# Reshaping a nanobody against a PadR family regulator

The starting design is a nanobody (VHH) with no reliably predicted position on its target, a DNA-binding PadR family transcriptional regulator from Bacteroidota. The structures here are computed rather than measured, so every effect on binding is a prediction too.

Target sequence: MEPNKIIRGSLSTVILQLLQQNGRMYGYEMTKAVKDGSKGKMQITEAALYPALHKLEEAGLLDTDSELVDGRMRKYYKLNRRGKKESALQLSALQESIASLQKIMKYKLKHG

Starting nanobody: EVQLVESGGGLVQPGGSLRLSCAASGFPIAMGHMSWVRQAPGKGLEWIGRINPAGRTNYNPSLKSLVTISRDNSKNTLYLQMNSLRAEDTATYYCAREKGGGPPYDLLLVIWGQGTTVTVSS

Structure prediction before any mutation:
């Protein structure tokens, strides 16, 4: 099984949920949260994370700002009002998809 | 002595255009990864974009259609062209040199100018 492919398919929902639960985060904190929350079994790369963040920002779901931290201009992300609504919707849709897949994998063909 | 000095700020009407300059001394700007950054009153920093030594530009996606970064190596000067300006573009604009051309979401900016103020107002 390749858990990293599963998390990439749900990356938008994962990002929105991390921000919903933790508030303002920067990218490293998000990758760390996935690794720690899955006890090292799942991880996302910066190469996958930042295009997904970019798309969410373009969709108008995030507020962003930057700070100087130890000489680094670091970009932080948080959900805006629309982002919070979208997080709830995407979580529900993901939960429904998981439930449907579980039913599909247990499906038995009827014999006539 | 290494120095960056921005100029060209001022008052501009909405819909207008403005070109900012950043004169570098003490190093050739063609050797650096150079960024423009702005800060609106009471807000955090916002990265606008960069130009690398090869002349390739990258922009903040939310500003990409409004700005163009260029440079004149013979004058050791970096430029920011801004078009279709809005009240929300009111800010102090800074040029800065990056240490190593890191990712736009976590930049190490080692040399900063003093900034030039742009006010967009009717």
């Amino acid at each position: 099984m390749e858990p990293n492919k599963i998390i990439r398919g749900s990356l938008s929902t994962v990002i929105l949920q991390l921000l919903q639960q933790n508030g303002r985060m920067y990218g490293y904190e998000m990758t760390k949260a996935v690794k720690d929350g899955s006890k090292g079994k799942m991880q996302i790369t910066e190469a996958a994370l930042y295009p997904a963040l970019h798309k969410l920002e373009e969709a108008g779901l995030l507020d962003t700002d930057s700070e100087l931290v130890d000489g680094r201009m670091r970009k932080y992300y948080k959900l805006n009002r629309r982002g919070k609504k979208e997080s709830a919707l995407q979580l529900s849709a993901l939960q429904e998809s998981i439930a449907s897949l579980q039913k599909i994998m247990k499906y038995k063909l009827k014999h006539g | 002595e290494v120095q960056l000095v921005e100029s060209g700020g001022g008052l501009v009407q909405p819909g207008g255009s403005l070109r900012l300059s950043c004169a570098a001394s003490g190093f050739p700007i063609a050797m650096g990864h150079m960024s423009w950054v702005r800060q609106a009153p009471g807000k955090g920093l916002e990265w606008i974009g960069r130009i690398n030594p090869a002349g390739r530009t990258n922009y903040n996606p939310s500003l990409k259609s409004l700005v163009t970064i260029s440079r004149d190596n013979s004058k050791n000067t970096l430029y920011l062209q801004m078009n279709s300006l809005r009240a929300e573009d009111t800010a102090t604009y800074y040029c800065a040199r990056e240490k190593g051309g890191g990712p736009p979401y976590d930049l190490l900016l080692v040399i900063w100018g003093q900034g030039t103020t742009v006010t967009v107002s009717s």

Each step makes one or more swaps in the template, the best nanobody so far. Residues are numbered sequentially along each chain, not by an antibody scheme.

## 1. Y105R, L107G, L108I, L109F

Problem: In the binder's third variable loop, CDR3, Tyr105 and three leucines have no known target partners. What happens when they become arginine, glycine, isoleucine and phenylalanine?

Solution: Predicted affinity is lower, and the template stays. The variant's placement is also uncertain, so contacts cannot explain the loss.

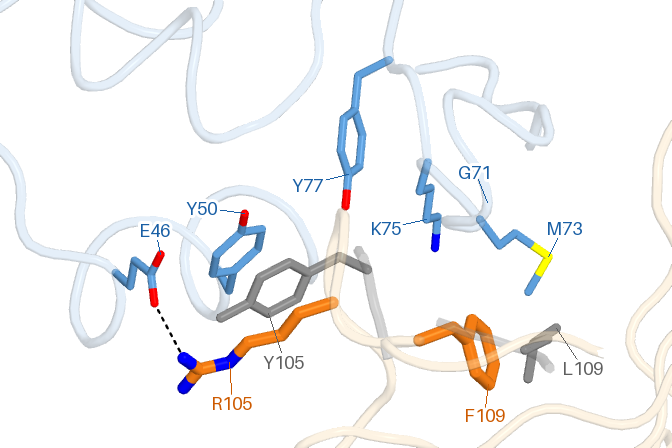
Y105R and L109F, with old side chains in gray, new ones in orange, and target Glu46, Tyr50, Gly71, Met73, Lys75 and Tyr77 in blue. Dashes in these pictures mark polar contacts in a single prediction; a bond that most other predictions lack is treated as absent in the text.

## 2. P103R

Problem: Does a flexible, positive arginine differ from rigid Pro103, a CDR3 residue whose contacts are unresolved?

Solution: Predicted affinity is about the same. No dependable binding mode emerges, and the swap is dropped.

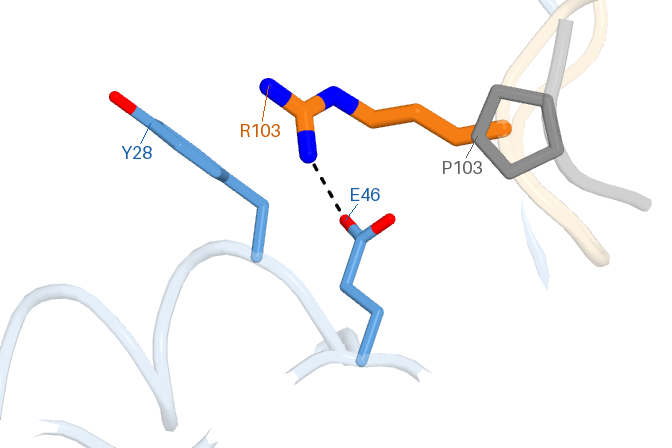
P103R with target Tyr28 and Glu46, the old binder overlaid on the new pose.

## 3. L107I

Problem: Binder Leu107 has no assigned partner. Does moving its side-chain branch closer to the backbone matter?

Solution: Isoleucine is computed to be roughly neutral, perhaps because the two residues are so alike. Leucine stays.

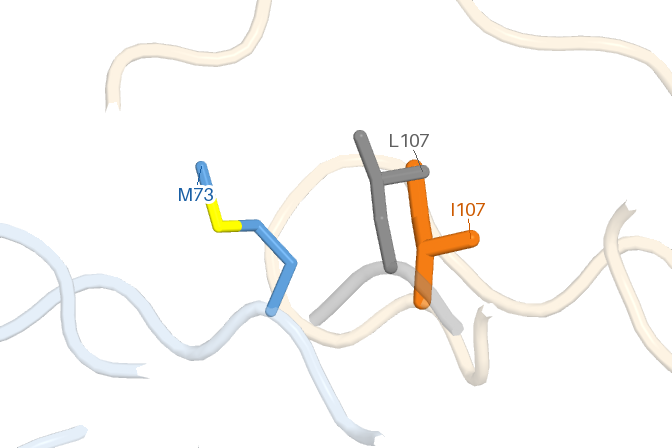
L107I with target Met73.

## 4. Y105V

Problem: What if binder Tyr105, its surroundings unclear, shrinks to valine?

Solution: The swap is computed to be unfavorable and is discarded. Valine seems to suit this position less than tyrosine does, though no trustworthy structure shows why.

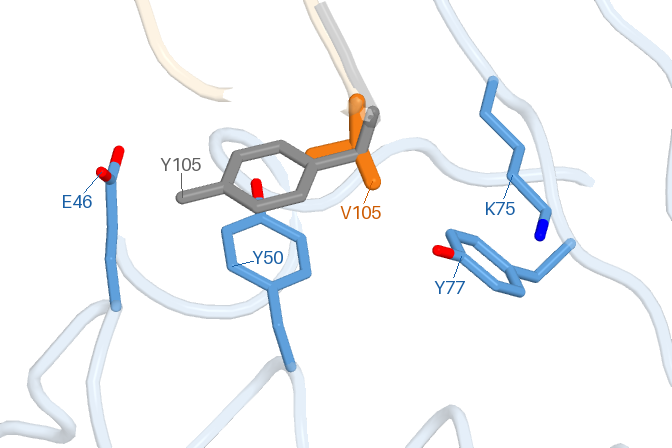
Y105V with target Glu46, Tyr50, Lys75 and Tyr77.

## 5. P28T

Problem: Pro28 lies in the binder's CDR1, without established contacts. How does a small, polar threonine compare?

Solution: Predicted affinity hardly moves, and the binder's position remains undefined. The template keeps proline.

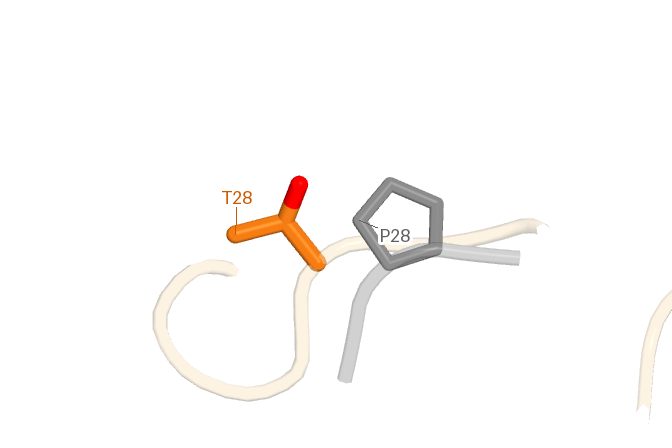
P28T, with no target residue near enough to draw.

## 6. G100T, L107Y

Problem: Neither Gly100 nor Leu107 of CDR3 can be placed against the target. What comes of larger, hydroxyl-bearing residues at both?

Solution: Together they leave predicted affinity essentially unchanged. Their contacts are unclear, and neither is kept.

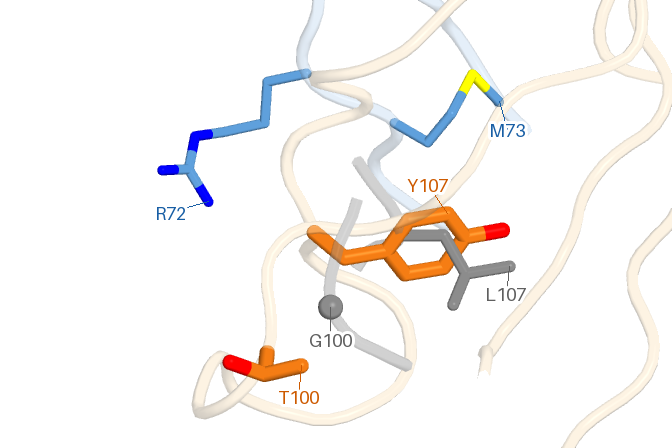
L107Y and G100T with target Arg72 and Met73.

## 7. D106S, L107P, L108F, L109Y

Problem: This CDR3 stretch, with unknown partners, loses a negative charge and gains a proline and two aromatic rings. How does it fare?

Solution: The set is computed to be unfavorable and is dropped. Proline restricts the backbone and removes its hydrogen-bond donor, but no single swap can be blamed.

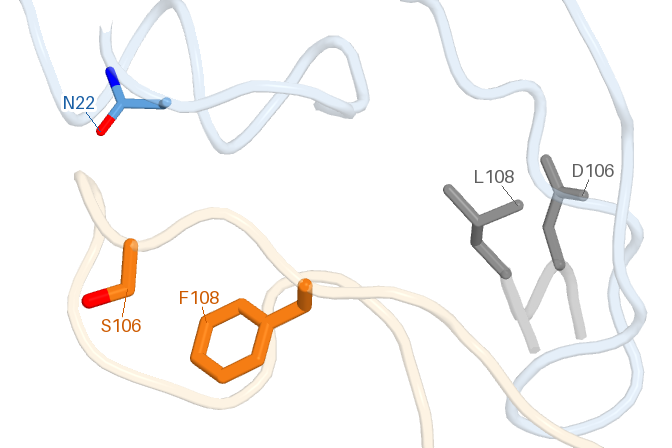
L108F and D106S with target Asn22, the old binder superimposed on the new pose.

## 8. N58D

Problem: Asn58 in the binder's CDR2 has no defined contact. What does a negative residue of similar shape do?

Solution: Predicted affinity stays level, with the docking still ambiguous. The template is unchanged.

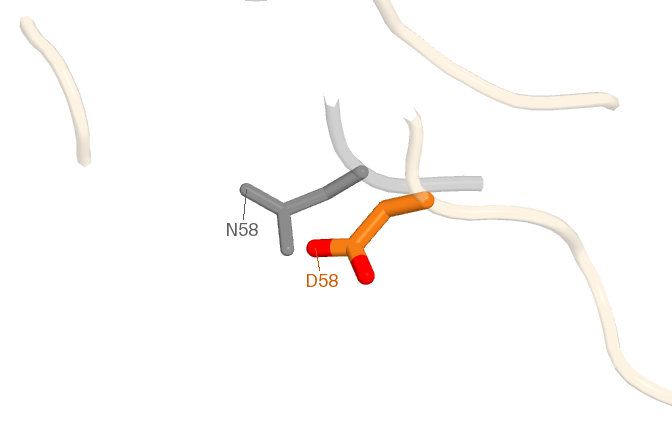
N58D, with no target residue close enough to show.

## 9. Y105L, L107K

Problem: With their contacts undetermined, what if binder Tyr105 becomes aliphatic leucine and Leu107 positive lysine?

Solution: The pair gives lower predicted affinity and is set aside. The modelled complex is too uncertain to supply a reason.

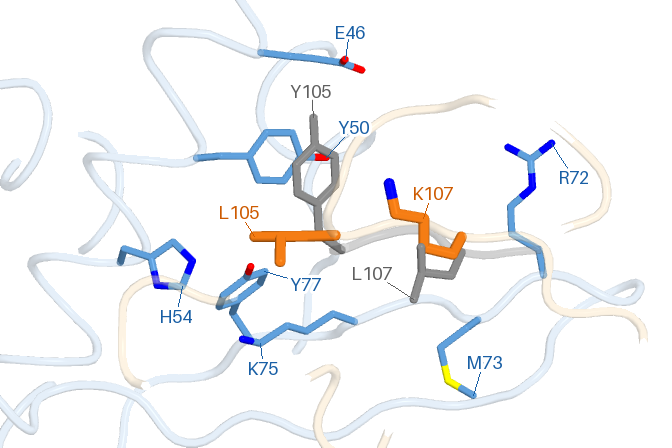
Y105L and L107K with target residues including Tyr50, Arg72, Met73 and Lys75.

## 10. Y105T, D106E, L108M, L109F

Problem: Four CDR3 residues without clear partners give way to threonine, a longer acid, methionine and phenylalanine. What is the effect?

Solution: Predicted affinity is lower, so the template stands. The cause cannot be traced to one swap or contact.

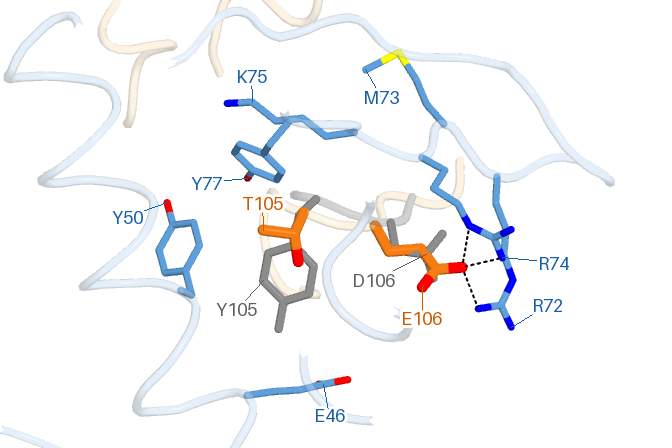
Y105T and D106E with target residues including Tyr50, Arg72, Arg74 and Lys75.

## 11. Y105S, L107A

Problem: What follows from trimming binder Tyr105 and Leu107, both unplaced, to serine and alanine?

Solution: The trimming is computed to be unfavorable and is not retained. No reliable interface is available to explain it.

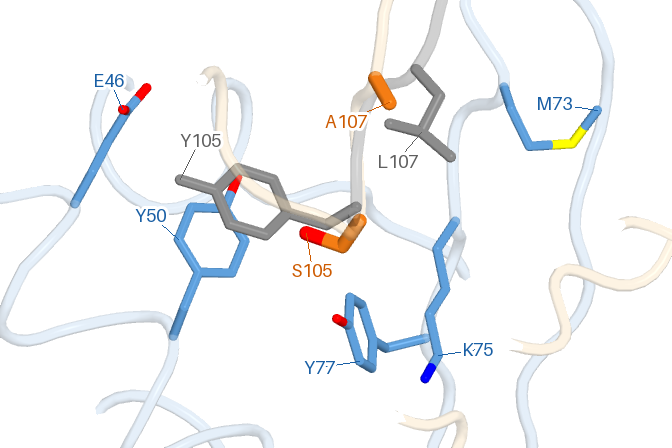
Y105S and L107A with target Glu46, Tyr50, Met73, Lys75 and Tyr77.

## 12. P103R, Y105D, L107W, V110D

Problem: CDR3 takes an arginine, a tryptophan and two aspartates at positions with unresolved contacts. How does it respond?

Solution: Predicted affinity is higher, and this becomes the template. The binder now has a defined place on the target.

Binder Arg103 forms a salt bridge with Glu46 and lies against Tyr50, both on a target helix. Binder Asp105 nestles among target Tyr26, Tyr50, Lys75 and Tyr77, hydrogen-bonding to Tyr50 and the Gly27 backbone. Binder Trp107 rests on target Met73, while binder Asp110 makes no lasting contact.

The backbones of binder residues 105 and 107 also hydrogen-bond to those of target Lys75 and Met73, as neighboring strands do in a sheet. This pairing, anchored by polar side chains, plausibly explains the gain. No swap earns the credit alone, and P103R by itself changes little in step 2.

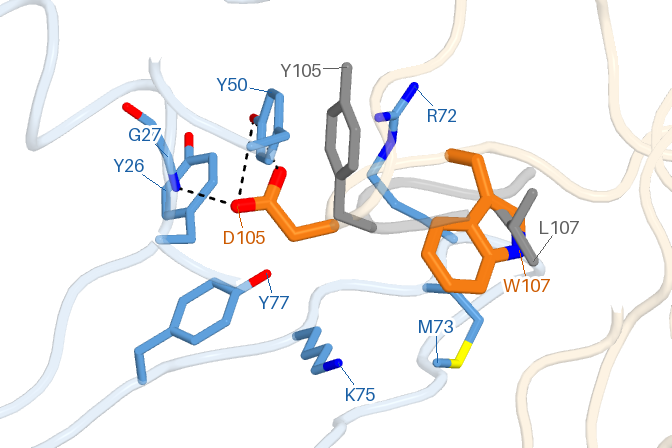
Y105D and L107W with target residues including Tyr26, Gly27, Tyr50, Met73 and Lys75.

## 13. W107Y

Problem: Binder Trp107 leans on target Met73 and pairs with its backbone. How does the smaller aromatic tyrosine compare?

Solution: Predicted affinity is far higher, and Tyr107 joins the template. It makes the same contacts, so these do not explain the large gain. Its smaller ring may simply fit more easily beside the target strand.

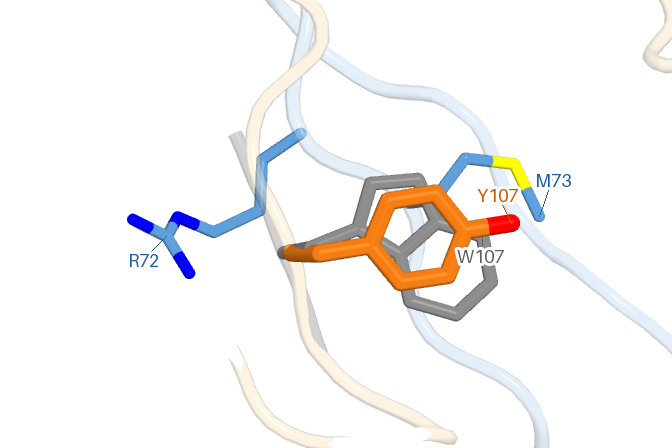
W107Y with target Arg72 and Met73.

## 14. R103Y, L109G

Problem: Binder Arg103 pairs with the charge of target Glu46, while binder Leu109 touches target Met73 and bonds to the Gly71 backbone. What do tyrosine and glycine do in their places?

Solution: They are computed to be strongly unfavorable and are rejected. The binder no longer settles in a clear position. Lost charge pairing, lost hydrophobic contact and a floppier backbone could each contribute.

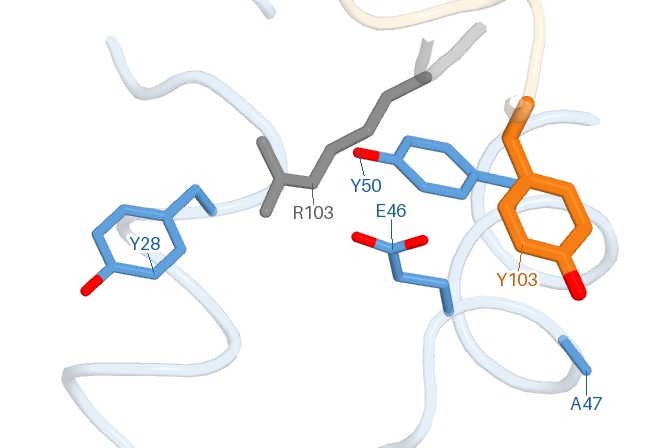
R103Y with target Tyr28, Glu46, Ala47 and Tyr50.

## 15. R103S, D106K, Y107V, L108F

Problem: Binder Arg103, Tyr107 and Leu108 meet target Glu46, Met73 and Gly71, respectively. Binder Asp106 touches target Tyr26 and forms salt bridges with Arg72 and Arg74. What happens when all four change?

Solution: Predicted affinity is much lower, and the template stays. The variant has no dependable placement. Lysine at 106 would bring a positive charge toward the target's arginines, a likely penalty, though the other swaps may share the blame.

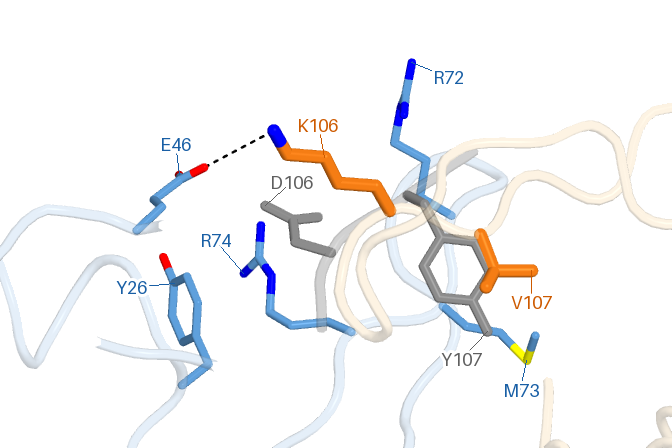
Y107V and D106K with target Tyr26, Glu46, Arg72, Met73 and Arg74.

## 16. I29F, N58D

Problem: Neither Ile29 in CDR1 nor Asn58 in CDR2 consistently touches the target. Do phenylalanine and aspartate make a difference?

Solution: The pair is computed to be favorable, and both enter the template. Binder Asp58 forms a salt bridge with target Lys75, despite lying near the target's similarly charged Glu57. Binder Phe29 finds no steady partner.

N58D is neutral in step 8, so the bridge may help only once CDR3 positions the binder. An indirect contribution from Phe29 is also possible.

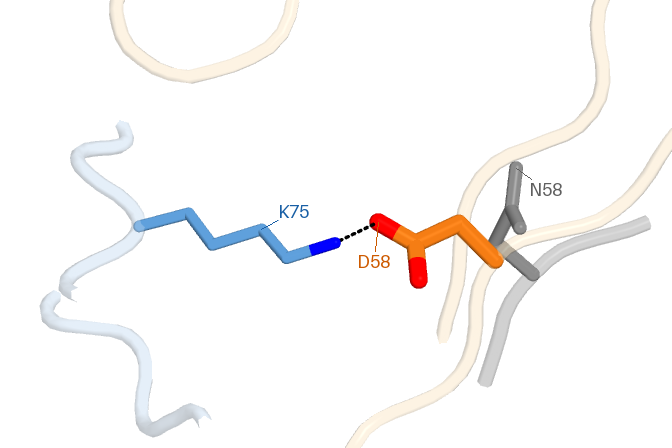
N58D with target Lys75.

## 17. N52K, R56S, R103S, Y107F

Problem: Binder Asn52 and Arg56 in CDR2 lack stable target contacts, whereas Arg103 and Tyr107 engage target Glu46 and Met73. What results from lysine, two serines and phenylalanine?

Solution: Predicted affinity is lower, so none is kept. Binder Ser103 only grazes target Glu46 and Tyr50, Phe107 preserves tyrosine's contacts, and Lys52 and Ser56 remain unengaged.

Elsewhere, binder Asp106 gains packing against target Arg74, but binder Asp58 parts from target Lys75 and Glu57, and binder Leu109 from target Met73. The missing salt bridges are a plausible cause, although no swap is isolated.

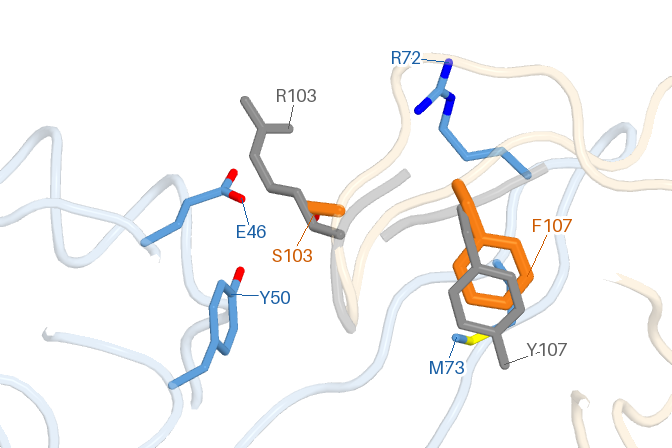
Y107F and R103S with target Glu46, Tyr50, Arg72 and Met73.

## 18. D105M

Problem: Binder Asp105 hydrogen-bonds to target Gly27 and Tyr50 and sits against Lys75 and Tyr77. How does nonpolar methionine fare there?

Solution: This single swap is computed to be highly unfavorable, and aspartate stays. Methionine keeps the backbone bond to target Lys75 and touches Glu46, Tyr50 and Tyr77, but the bonds to Gly27 and Tyr50 vanish. Binder Asp58 also loses its salt bridge, and binder Leu109 its packing against target Met73.

The site appears to prefer a compact hydrogen-bond acceptor, for which hydrophobic bulk is a poor substitute.

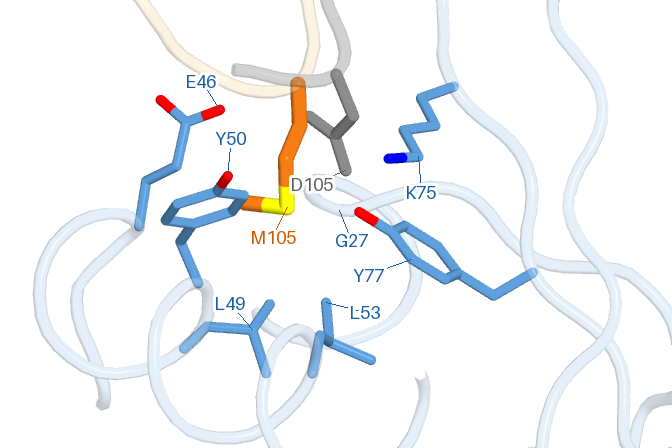
D105M with target residues including Gly27, Glu46, Tyr50, Lys75 and Tyr77.

## 19. P28T

Problem: Binder Pro28 has no persistent target contact in this template. Does threonine matter in this setting?

Solution: Predicted affinity is about the same, probably because threonine does not engage the target either. Proline remains.

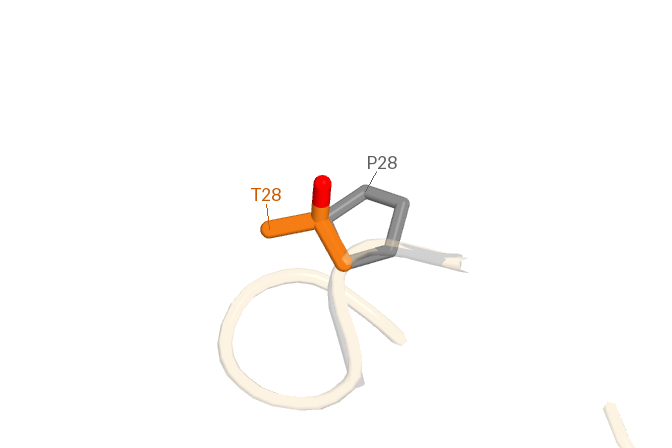
P28T, with no target residue within drawing range.

## The resulting design

The best design overall comes from step 16: EVQLVESGGGLVQPGGSLRLSCAASGFPFAMGHMSWVRQAPGKGLEWIGRINPAGRTDYNPSLKSLVTISRDNSKNTLYLQMNSLRAEDTATYYCAREKGGGRPDDYLLDIWGQGTTVTVSS

It carries I29F, N58D, P103R, Y105D, L107Y and V110D. Its predicted affinity is far higher than the starting design's, and its interface is modelled with moderate confidence.

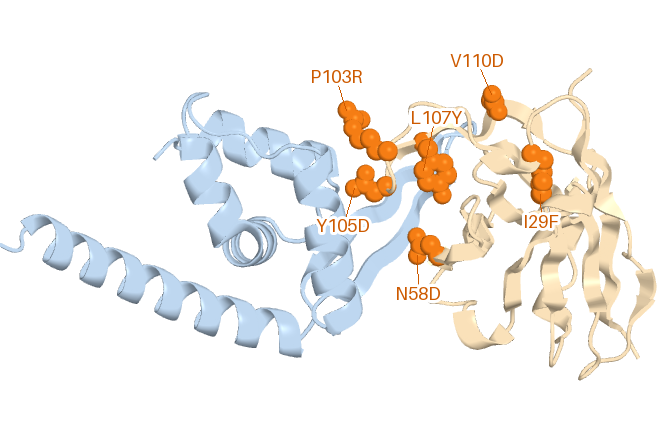
The final complex, with the target in pale blue, the binder in pale orange and side chains that differ from the start as orange spheres.

## What this target wants

The predictions favor a CDR3 that runs along a target strand and its adjoining loop, with the backbones of binder residues 105, 107 and 109 bonded to target Lys75, Met73 and Gly71. Single swaps give the clearest side-chain evidence: aspartate over methionine at 105, bonding to target Gly27 and Tyr50, and tyrosine over tryptophan at 107, against target Met73.

Matched charges also appear favored, though the support comes from combined swaps. Binder Arg103 faces target Glu46, binder Asp106 faces target Arg72 and Arg74, and binder Asp58 faces target Lys75.

Nonpolar side chains complete the modelled interface. Binder Pro104 meets target Tyr50, binder Leu108 meets target Gly71 and Arg72, and binder Leu109 meets target Met73. In the binder's unedited framework, Val37 and Leu45 cover target Leu68, and Trp47 covers target Ser66 and Met73.

The predictions argue against trading the hydrogen bonds at 105 for hydrophobic bulk. More tentatively, they disfavor removing the positive charge at 103, reversing the charge at 106 or reducing 109 to glycine.